# Changing a minibinder for a stress-response A/B barrel protein

The target is a stress-response A/B barrel domain-containing protein from Alcaligenaceae.

Target sequence: MFRHIVMLSFHHPLPPGDHDEIVRMCQTIQNELAGVLELRFVTNSSDRAHSYTHAFVADFVDAAAHDEYQQAPAHLPLKQKISTLARQLIVLDYEA

Starting minibinder: MARKIKFKGIEFKLFFSEELEVEGKKYPVNAYFNGKEGVARITIQMNGTIEVNLPLGEELKKNKKLKSREDLEELIKEEVARFIEVFNAL

Structure prediction before any mutation:
Amino acid sequence: MFRHIVMLSFHHPLPPGDHDEIVRMCQTIQNELAGVLELRFVTNSSDRAHSYTHAFVADFVDAAAHDEYQQAPAHLPLKQKISTLARQLIVLDYEA
Amino acid sequence: MARKIKFKGIEFKLFFSEELEVEGKKYPVNAYFNGKEGVARITIQMNGTIEVNLPLGEELKKNKKLKSREDLEELIKEEVARFIEVFNAL
Repeated sequence: MFRHIVMLSFHHPLPPGDHDEIVRMCQTIQNELAGVLELRFVTNSSDRAHSYTHAFVADFVDAAAHDEYQQAPAHLPLKQKISTLARQLIVLDYEA
Repeated sequence: MARKIKFKGIEFKLFFSEELEVEGKKYPVNAYFNGKEGVARITIQMNGTIEVNLPLGEELKKNKKLKSREDLEELIKEEVARFIEVFNAL
């Protein structure tokens, strides 16, 4: 199993409507790509989060499934939306 | 030069066309403006070209650093670089 975690900082507090849309985009990607075991968009509840208020937490069958996800047309709307809203990010990838 | 495009019935004028290098990769970038109010939009096209739509209205007035063409070009380069970094990391 390959795990992909993206910690996100946004330019502005994320409106509830945008949050819900991002969650729906994650569900669509998970439903369309068999190699995506789970893709979640979560709020960072830590009081040590600093500016990293949210994260994507994604589990893939293997690294090849992660590569497919990175090139998938189903991923494109999420990439465009987050790239517009996010100020910065930190990525953690590992085999579990 | 003054290359024009139409998108969703709006005519845009080419402002800026350049390859930008981000982390060793080169990205063809076209920036257009339409003289209408709105927000800046950045899109990666299917051919790998990054398209930037620049409003001339309230959004440009909000950015006090946009006093010259060179300032606007620098802002575009910075925003495209950030956009690409996030886009590729997701």

All structures and outcomes here are computer predictions, and none has been checked by experiment.

## 1. What does Phe87Tyr/Leu90Ala do?

The binder's Phe87, in its second helix, rests against the target's Leu76 and Lys79. Its last residue, Leu90, nestles among the target's Phe56, Lys79 and Ile82.

The variant ranks lower and is dropped. It cannot be placed reliably on the target. Shortening the leucine may leave a hydrophobic hollow unfilled, though tyrosine's added hydroxyl could also be responsible.

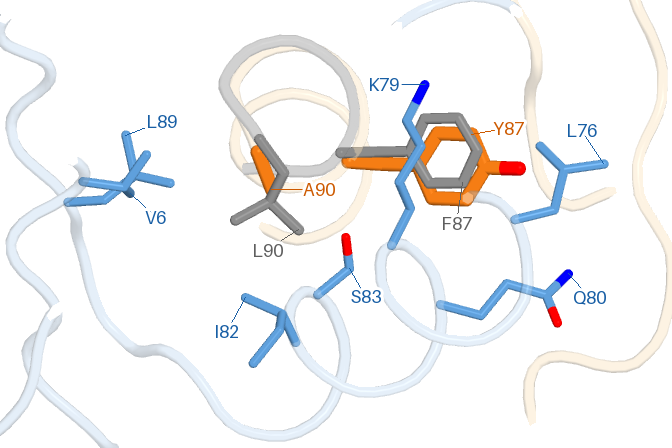
Phe87Tyr/Leu90Ala, with old side chains in gray, new ones in orange, and target residues including Leu76, Lys79 and Ile82 in blue. The close-ups each come from a single predicted structure, whose polar contacts are dashed; only those that persist from model to model count as bonds in the text.

## 2. How does Ala89Glu fare?

Near the end of the same helix, the binder's Ala89 touches the target's Leu89.

The predicted effect is positive, and this becomes the baseline. Glutamate keeps the contact, while binder Leu90 also reaches target Leu78. The chain's end may sit more snugly, but the contacts show no role for the new charge.

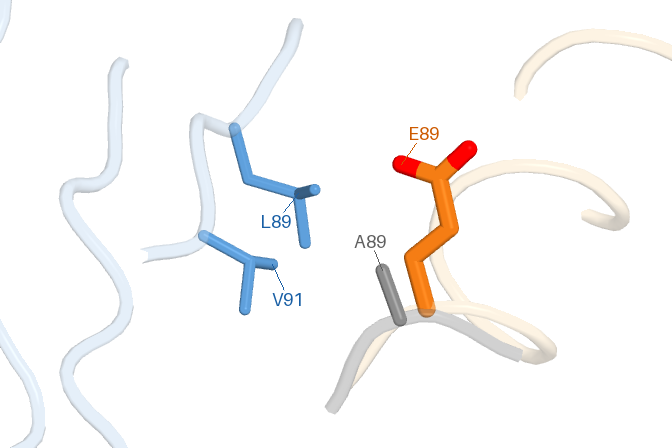
Ala89Glu beside the target's Leu89 and Val91.

## 3. What comes of Glu51Lys/Val86Ile?

The binder's Glu51, on its fifth strand, makes a backbone hydrogen bond to target Gln80. Its Val86 sits against the target's Ile82, Ser83 and Leu89.

This pair is predicted to bind worse, so the baseline stays. Lys51 loses the bond, while Ile86 adds target Ala86 and the binder's Met1 and Arg3 reach target Thr84 and His11, respectively. The lost bond may matter, but the two changes cannot be separated here.

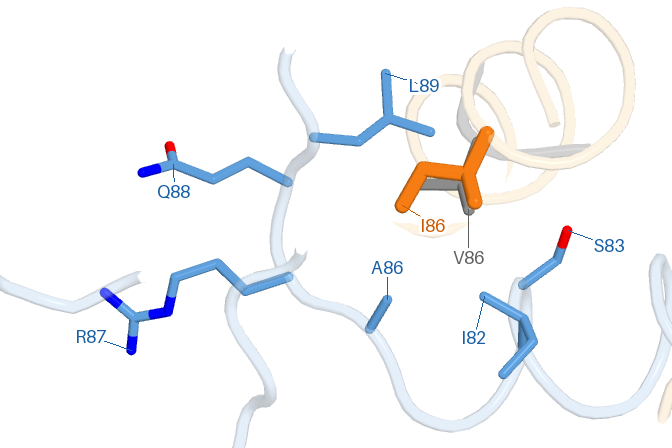
Val86Ile among the target's Ile82, Ser83, Ala86 and Leu89.

## 4. Does Thr43Leu/Gly48Glu matter?

Neither the binder's Thr43, on its fourth strand, nor Gly48, in a nearby loop, has a lasting hold on the target.

The variant ranks higher and is carried forward. The new residues also stay clear, yet binder Ile50, Asn53 and Pro55 now engage target Leu76, Gln80 and Thr84, respectively, while binder Phe87 leaves Gln80. The benefit is probably indirect, through how the fifth strand is presented.

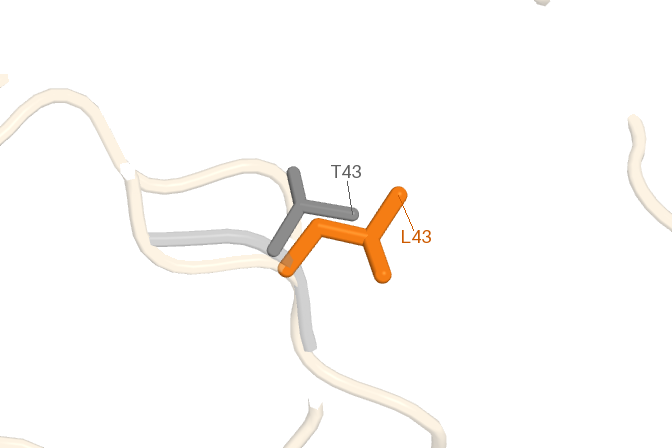
Thr43Leu, with no target residue near enough to draw.

## 5. What happens with Glu58Leu/Phe83Lys/Asn88Glu?

Glu58, in the binder's first helix, hydrogen-bonds to target His12. In its second helix, Phe83 covers the target's Ser83 and Thr84, and Asn88 grazes target Gln70.

The combination is predicted to be strongly damaging and is discarded. Binder Lys83 hydrogen-bonds to target His11 and the backbone of Ser83, Thr84 and Ala86, while Glu88 remains peripheral. But the binder shifts, losing the His12 bond and the contacts from Ile50, Asn53 and Pro55. New polar bonds apparently cannot make up for the lost packing.

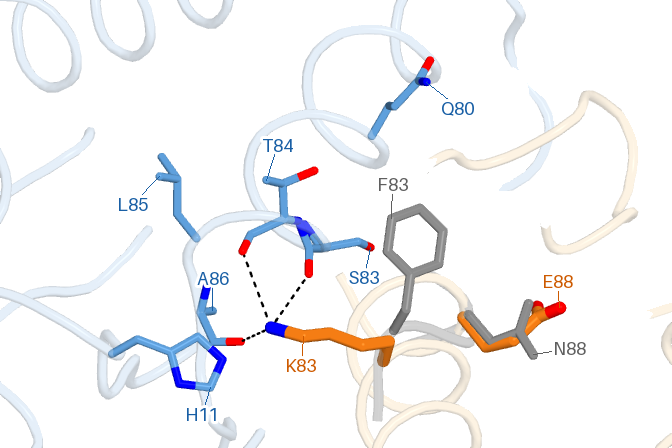
Phe83Lys/Asn88Glu near the target's His11, Ser83, Thr84 and Ala86.

## 6. How does the interface take Val86Gln/Phe87Ser?

Binder Val86 lies against the target's Ile82, Ser83 and Leu89, and binder Phe87 against its Lys79 and Ser83.

The variant ranks much lower and is not kept. No dependable binding arrangement emerges. Making both neighbors polar probably strips the helix of the greasy face it buries against the target.

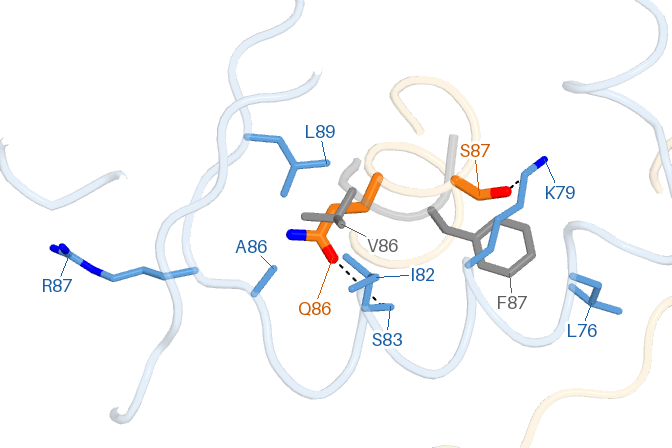
Val86Gln/Phe87Ser with the target's Lys79, Ile82, Ser83 and Leu89.

## 7. What is the effect of Phe87Arg?

Besides leaning on the target's Lys79 and Ser83, binder Phe87 forms a backbone hydrogen bond with that serine.

Predicted binding is much worse, and phenylalanine stays. The arginine keeps the backbone bond and the Lys79 contact and adds a hydrogen bond to target Gln80, but binder Ile50, Asn53 and Pro55 disengage. A flexible, positive side chain beside a lysine is likely a poor substitute for a broad ring.

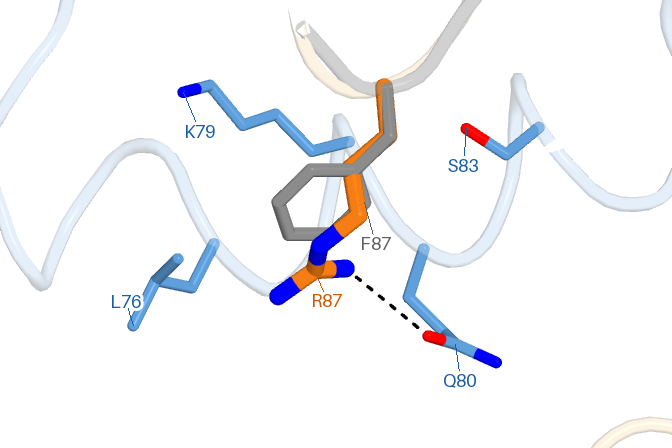
Phe87Arg alongside the target's Leu76, Lys79, Gln80 and Ser83.

## 8. What does Val86Ile do alone?

This change adds one carbon to binder Val86, which meets the target's Ile82, Ser83 and Leu89.

It is predicted to be neutral and is not adopted. Isoleucine trades target Ile82 for Ala86 and Arg87. Elsewhere, binder Glu51, Phe83 and Phe87 reach target Gln80, while Asn53, Pro55 and Arg82 each lose a contact. The site seems to accept either branched hydrophobic residue, with gains and losses balancing.

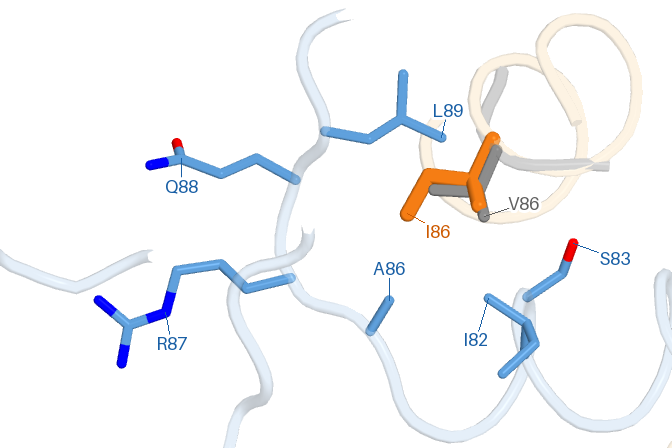
Val86Ile facing the target's Ile82, Ser83, Ala86, Arg87 and Leu89.

## 9. Where does Gly38Leu/Asn47Ser/Glu89Ala lead?

Gly38 and Asn47, on the binder's fourth strand, make no consistent target contact. Its Glu89 touches target Leu89.

Together the changes are predicted to be advantageous, giving a new baseline. Leu38 stays clear, Ser47 brushes the target's Gln71 and Pro73, and Ala89 still meets target Leu89. Binder Met46 picks up target Gln71 and Lys79, and Phe87 gains a backbone bond to Lys79, although Pro55 and Leu90 each shed a contact. No single change can be credited, but glutamate at 89 appears dispensable.

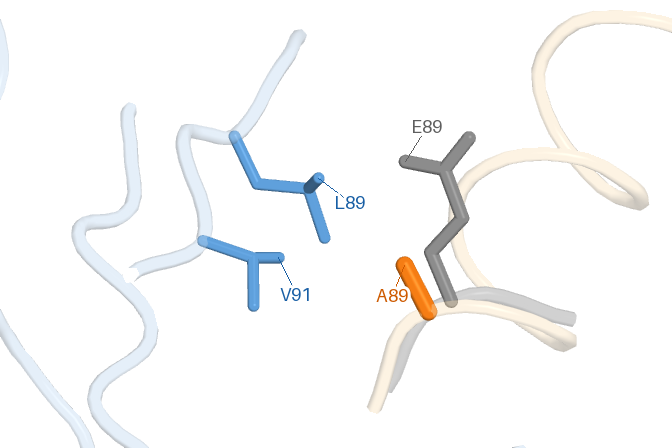
Glu89Ala next to the target's Leu89 and Val91.

## 10. Does Val29Thr/Glu70Lys make a difference?

Val29 is on the binder's third strand and Glu70 in its second helix, both away from the contact surface.

The pair is predicted to be tolerated, ranking about level, and the baseline is unchanged. Neither replacement engages the target, which probably explains why an added hydroxyl and a reversed charge count for so little.

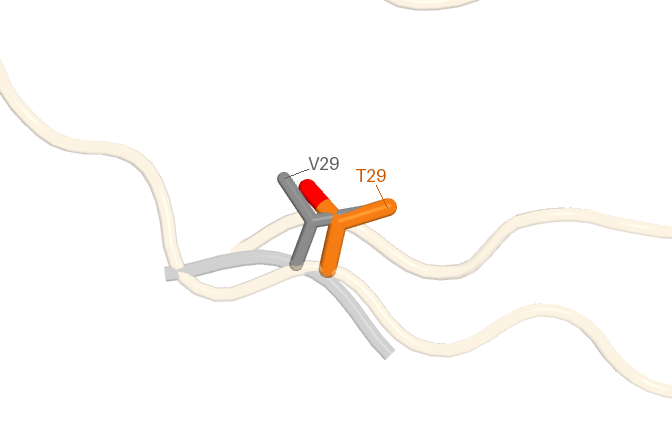
Val29Thr, which has no target residue close enough to show.

## 11. What about Glu85Arg/Val86Ile?

The binder's Glu85 has no regular partner on the target, whereas Val86 meets the target's Ile82, Ser83 and Leu89.

The ranking hardly moves, and neither change is retained. Arg85 finds no partner either. Ile86 exchanges target Ile82 for Ala86, and binder Leu90 adds target Leu89. Once more, the extra carbon seems to redistribute packing without improving it.

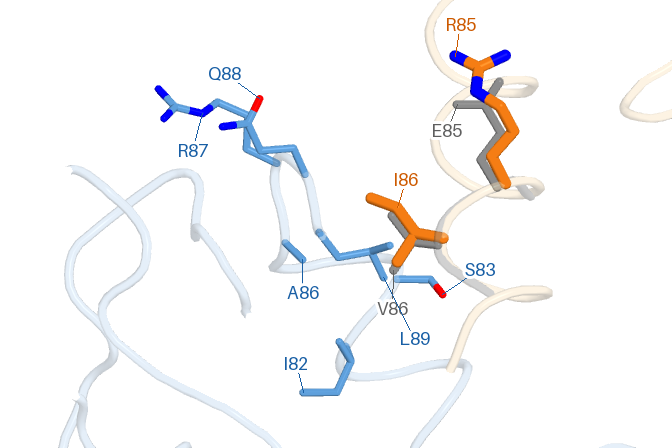
Glu85Arg/Val86Ile near the target's Ile82, Ser83, Ala86 and Leu89.

## 12. How does Glu51Lys/Val52Gly play out?

On the binder's fifth strand, Glu51 now has no stable target contact, and Val52 only skims the target's Leu76 and Gln80.

The variant is predicted to bind better and takes over as the baseline. Both new residues lightly touch Gln80, and binder Pro55 regains target Thr84. Binder Met46 loses its contacts, and Leu90 a backbone bond to target Tyr69. Removing the valine side chain may let the strand settle differently, but the contacts give no clear explanation.

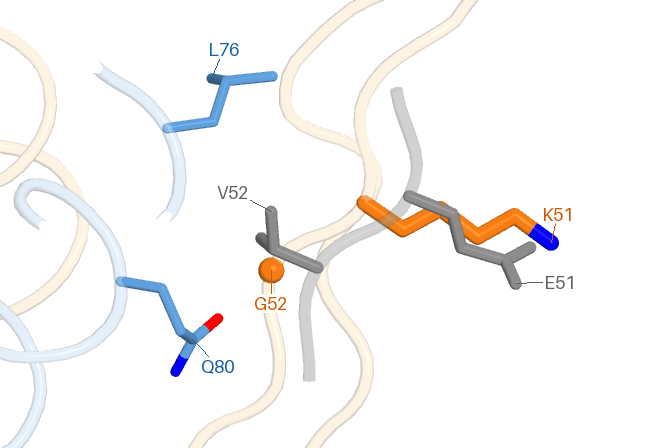
Glu51Lys/Val52Gly opposite the target's Leu76 and Gln80.

## 13. What follows from Phe87Trp?

Binder Phe87 now spans the target's Leu76, Lys79 and Ser83, with backbone hydrogen bonds to the latter two.

The change is predicted to be beneficial and joins the baseline. Tryptophan preserves all these contacts and extends to target Gln80, which binder Phe83 gives up. Its larger ring system probably covers more of the target helix, including the nonpolar stems of the lysine and glutamine.

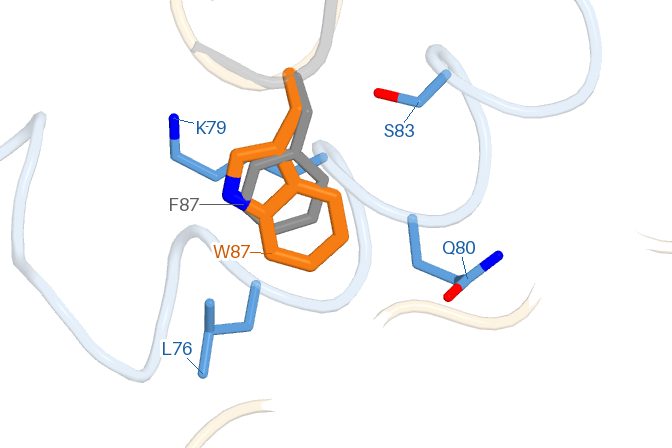
Phe87Trp against the target's Leu76, Lys79, Gln80 and Ser83.

## 14. What does Trp87Gln bring?

The binder's Trp87 lies across the target's Leu76, Lys79, Gln80 and Ser83.

The predicted effect is strongly negative, so tryptophan remains. With glutamine, the binder's position on the target becomes uncertain. As with arginine, the result suggests that hydrogen-bonding ability cannot replace aromatic surface here.

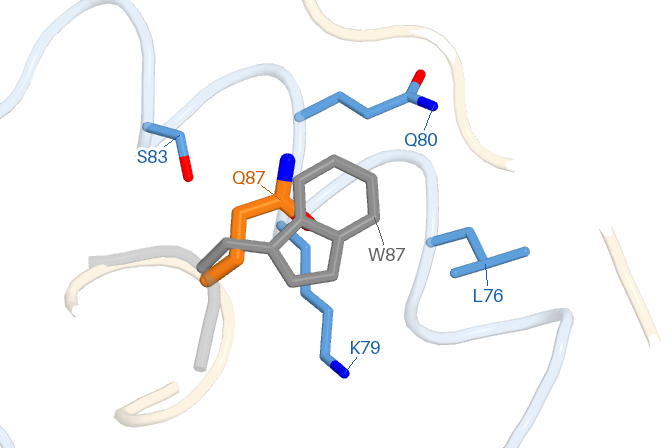
Trp87Gln with the target's Leu76, Lys79, Gln80 and Ser83.

## 15. How does Gly52Asn/Phe83Ser compare?

Binder Gly52 just reaches target Gln80. Binder Phe83 rests on the target's Ser83 and Thr84 and makes a backbone bond to the serine.

This variant ranks far below the baseline and is set aside. Asn52 makes only glancing contacts, and the binder's new serine touches target Ser83 but not Thr84. Binder Glu58 loses its bond to target His12, and Trp87 loses both backbone bonds. Removing the ring may loosen the helix, though Asn52 could contribute.

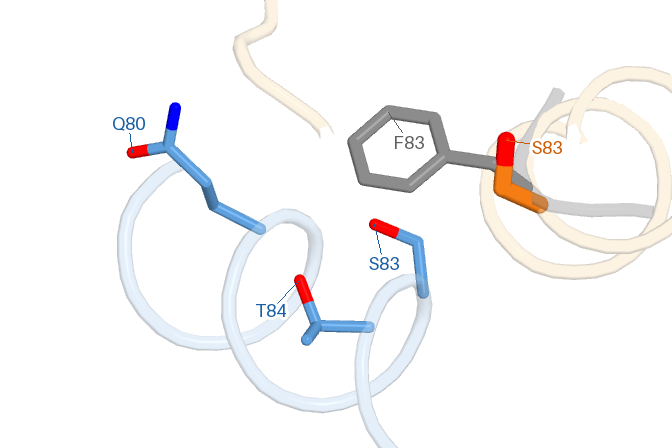
Phe83Ser by the target's Gln80, Ser83 and Thr84.

## 16. What is the result of Phe83Asn?

Here the only change is to binder Phe83, whose ring covers the target's Ser83 and Thr84.

It is predicted to be highly deleterious and is rejected. Asparagine touches target Ser83 and bonds to its backbone, but misses Thr84. Binder Asn53, Pro55 and Arg82 each lose an interaction, while Met46 gains target Gln71 and Leu76. The ring probably steadies the surrounding interface, which would also fit the lysine and serine variants.

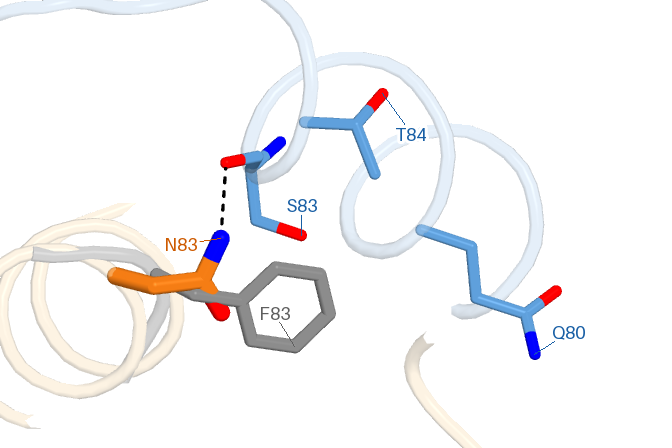
Phe83Asn near the target's Gln80, Ser83 and Thr84.

## 17. What happens with Arg82Lys/Val86Pro/Leu90Phe?

Binder Arg82 hydrogen-bonds to the backbone of the target's Ser83 and Ala86 and leans on its Arg87. Binder Val86 meets target Ile82, Ser83, Ala86 and Leu89. Binder Leu90 tucks against target Phe56, Lys79 and Ile82, with backbone bonds to His4 and Gln70.

The trio ranks much lower and goes no further. The prediction gives no trustworthy complex. Proline may disrupt the helix, lysine offers fewer hydrogen-bond donors, and phenylalanine may crowd the leucine's site, but their effects cannot be untangled.

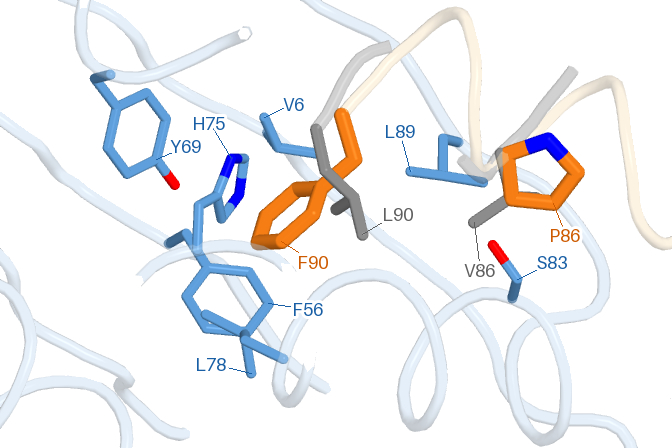
Val86Pro/Leu90Phe amid target residues including Phe56, Leu78, Ser83 and Leu89.

## 18. Does Glu78Asp have an effect?

Glu78 sits in the binder's second helix without consistently touching the target.

The predicted effect is negligible, and the baseline stands. Aspartate keeps the charge and likewise stays out of the interface, so little difference would be expected.

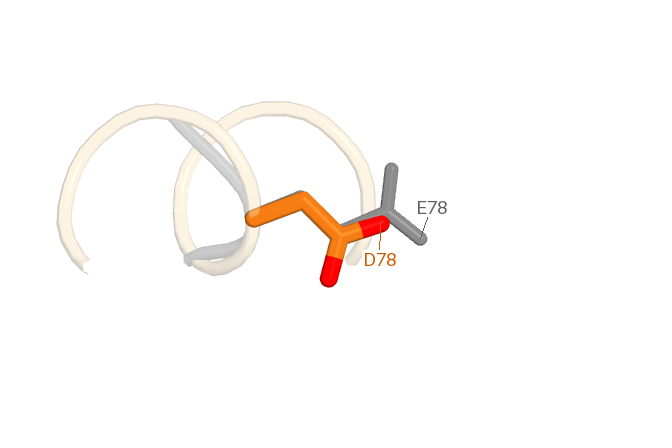
Glu78Asp, with no target residue within drawing range.

## What does this target want from a binder?

The best design is variant 13, which ranks far above the start and has a confidently predicted interface. It carries Gly38Leu/Thr43Leu/Asn47Ser/Gly48Glu/Glu51Lys/Val52Gly/Phe87Trp, with position 89 back at alanine.

Final minibinder: MARKIKFKGIEFKLFFSEELEVEGKKYPVNAYFNGKELVARILIQMSETIKGNLPLGEELKKNKKLKSREDLEELIKEEVARFIEVWNAL

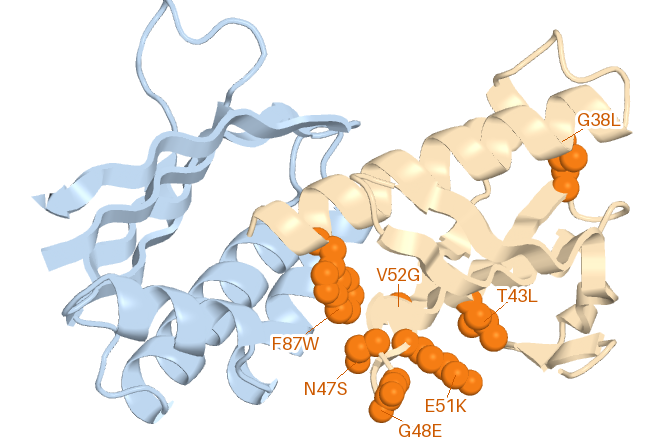
The final complex, with the target in pale blue, the binder in pale orange, and side chains that differ from the start as orange spheres.

The predictions favor a hydrophobic face at the end of the binder's second helix. Position 87 does best with a large aromatic side chain across the target's Leu76, Lys79, Gln80 and Ser83, with tryptophan ahead of phenylalanine. Position 83 favors phenylalanine over the target's Ser83 and Thr84. Position 86 accepts valine or isoleucine near target Leu89, while 89 can be alanine or glutamate.

Binder Leu90, beside target Phe56 and Ile82, and Arg82, bonded to the target's backbone, look worth keeping, although neither was changed alone. Further support comes from binder Ile50, Asn53, Pro55 and Glu58, which meet target Leu76, Gln80, Thr84 and His12, respectively. Changes outside the main contacts may help position them.

Above all, the predictions argue against replacing the rings at binder positions 83 and 87 with polar or charged side chains, even ones that add hydrogen bonds. Glutamine or proline at 86 and alanine or phenylalanine at 90 also warrant caution, though each appeared only alongside other changes.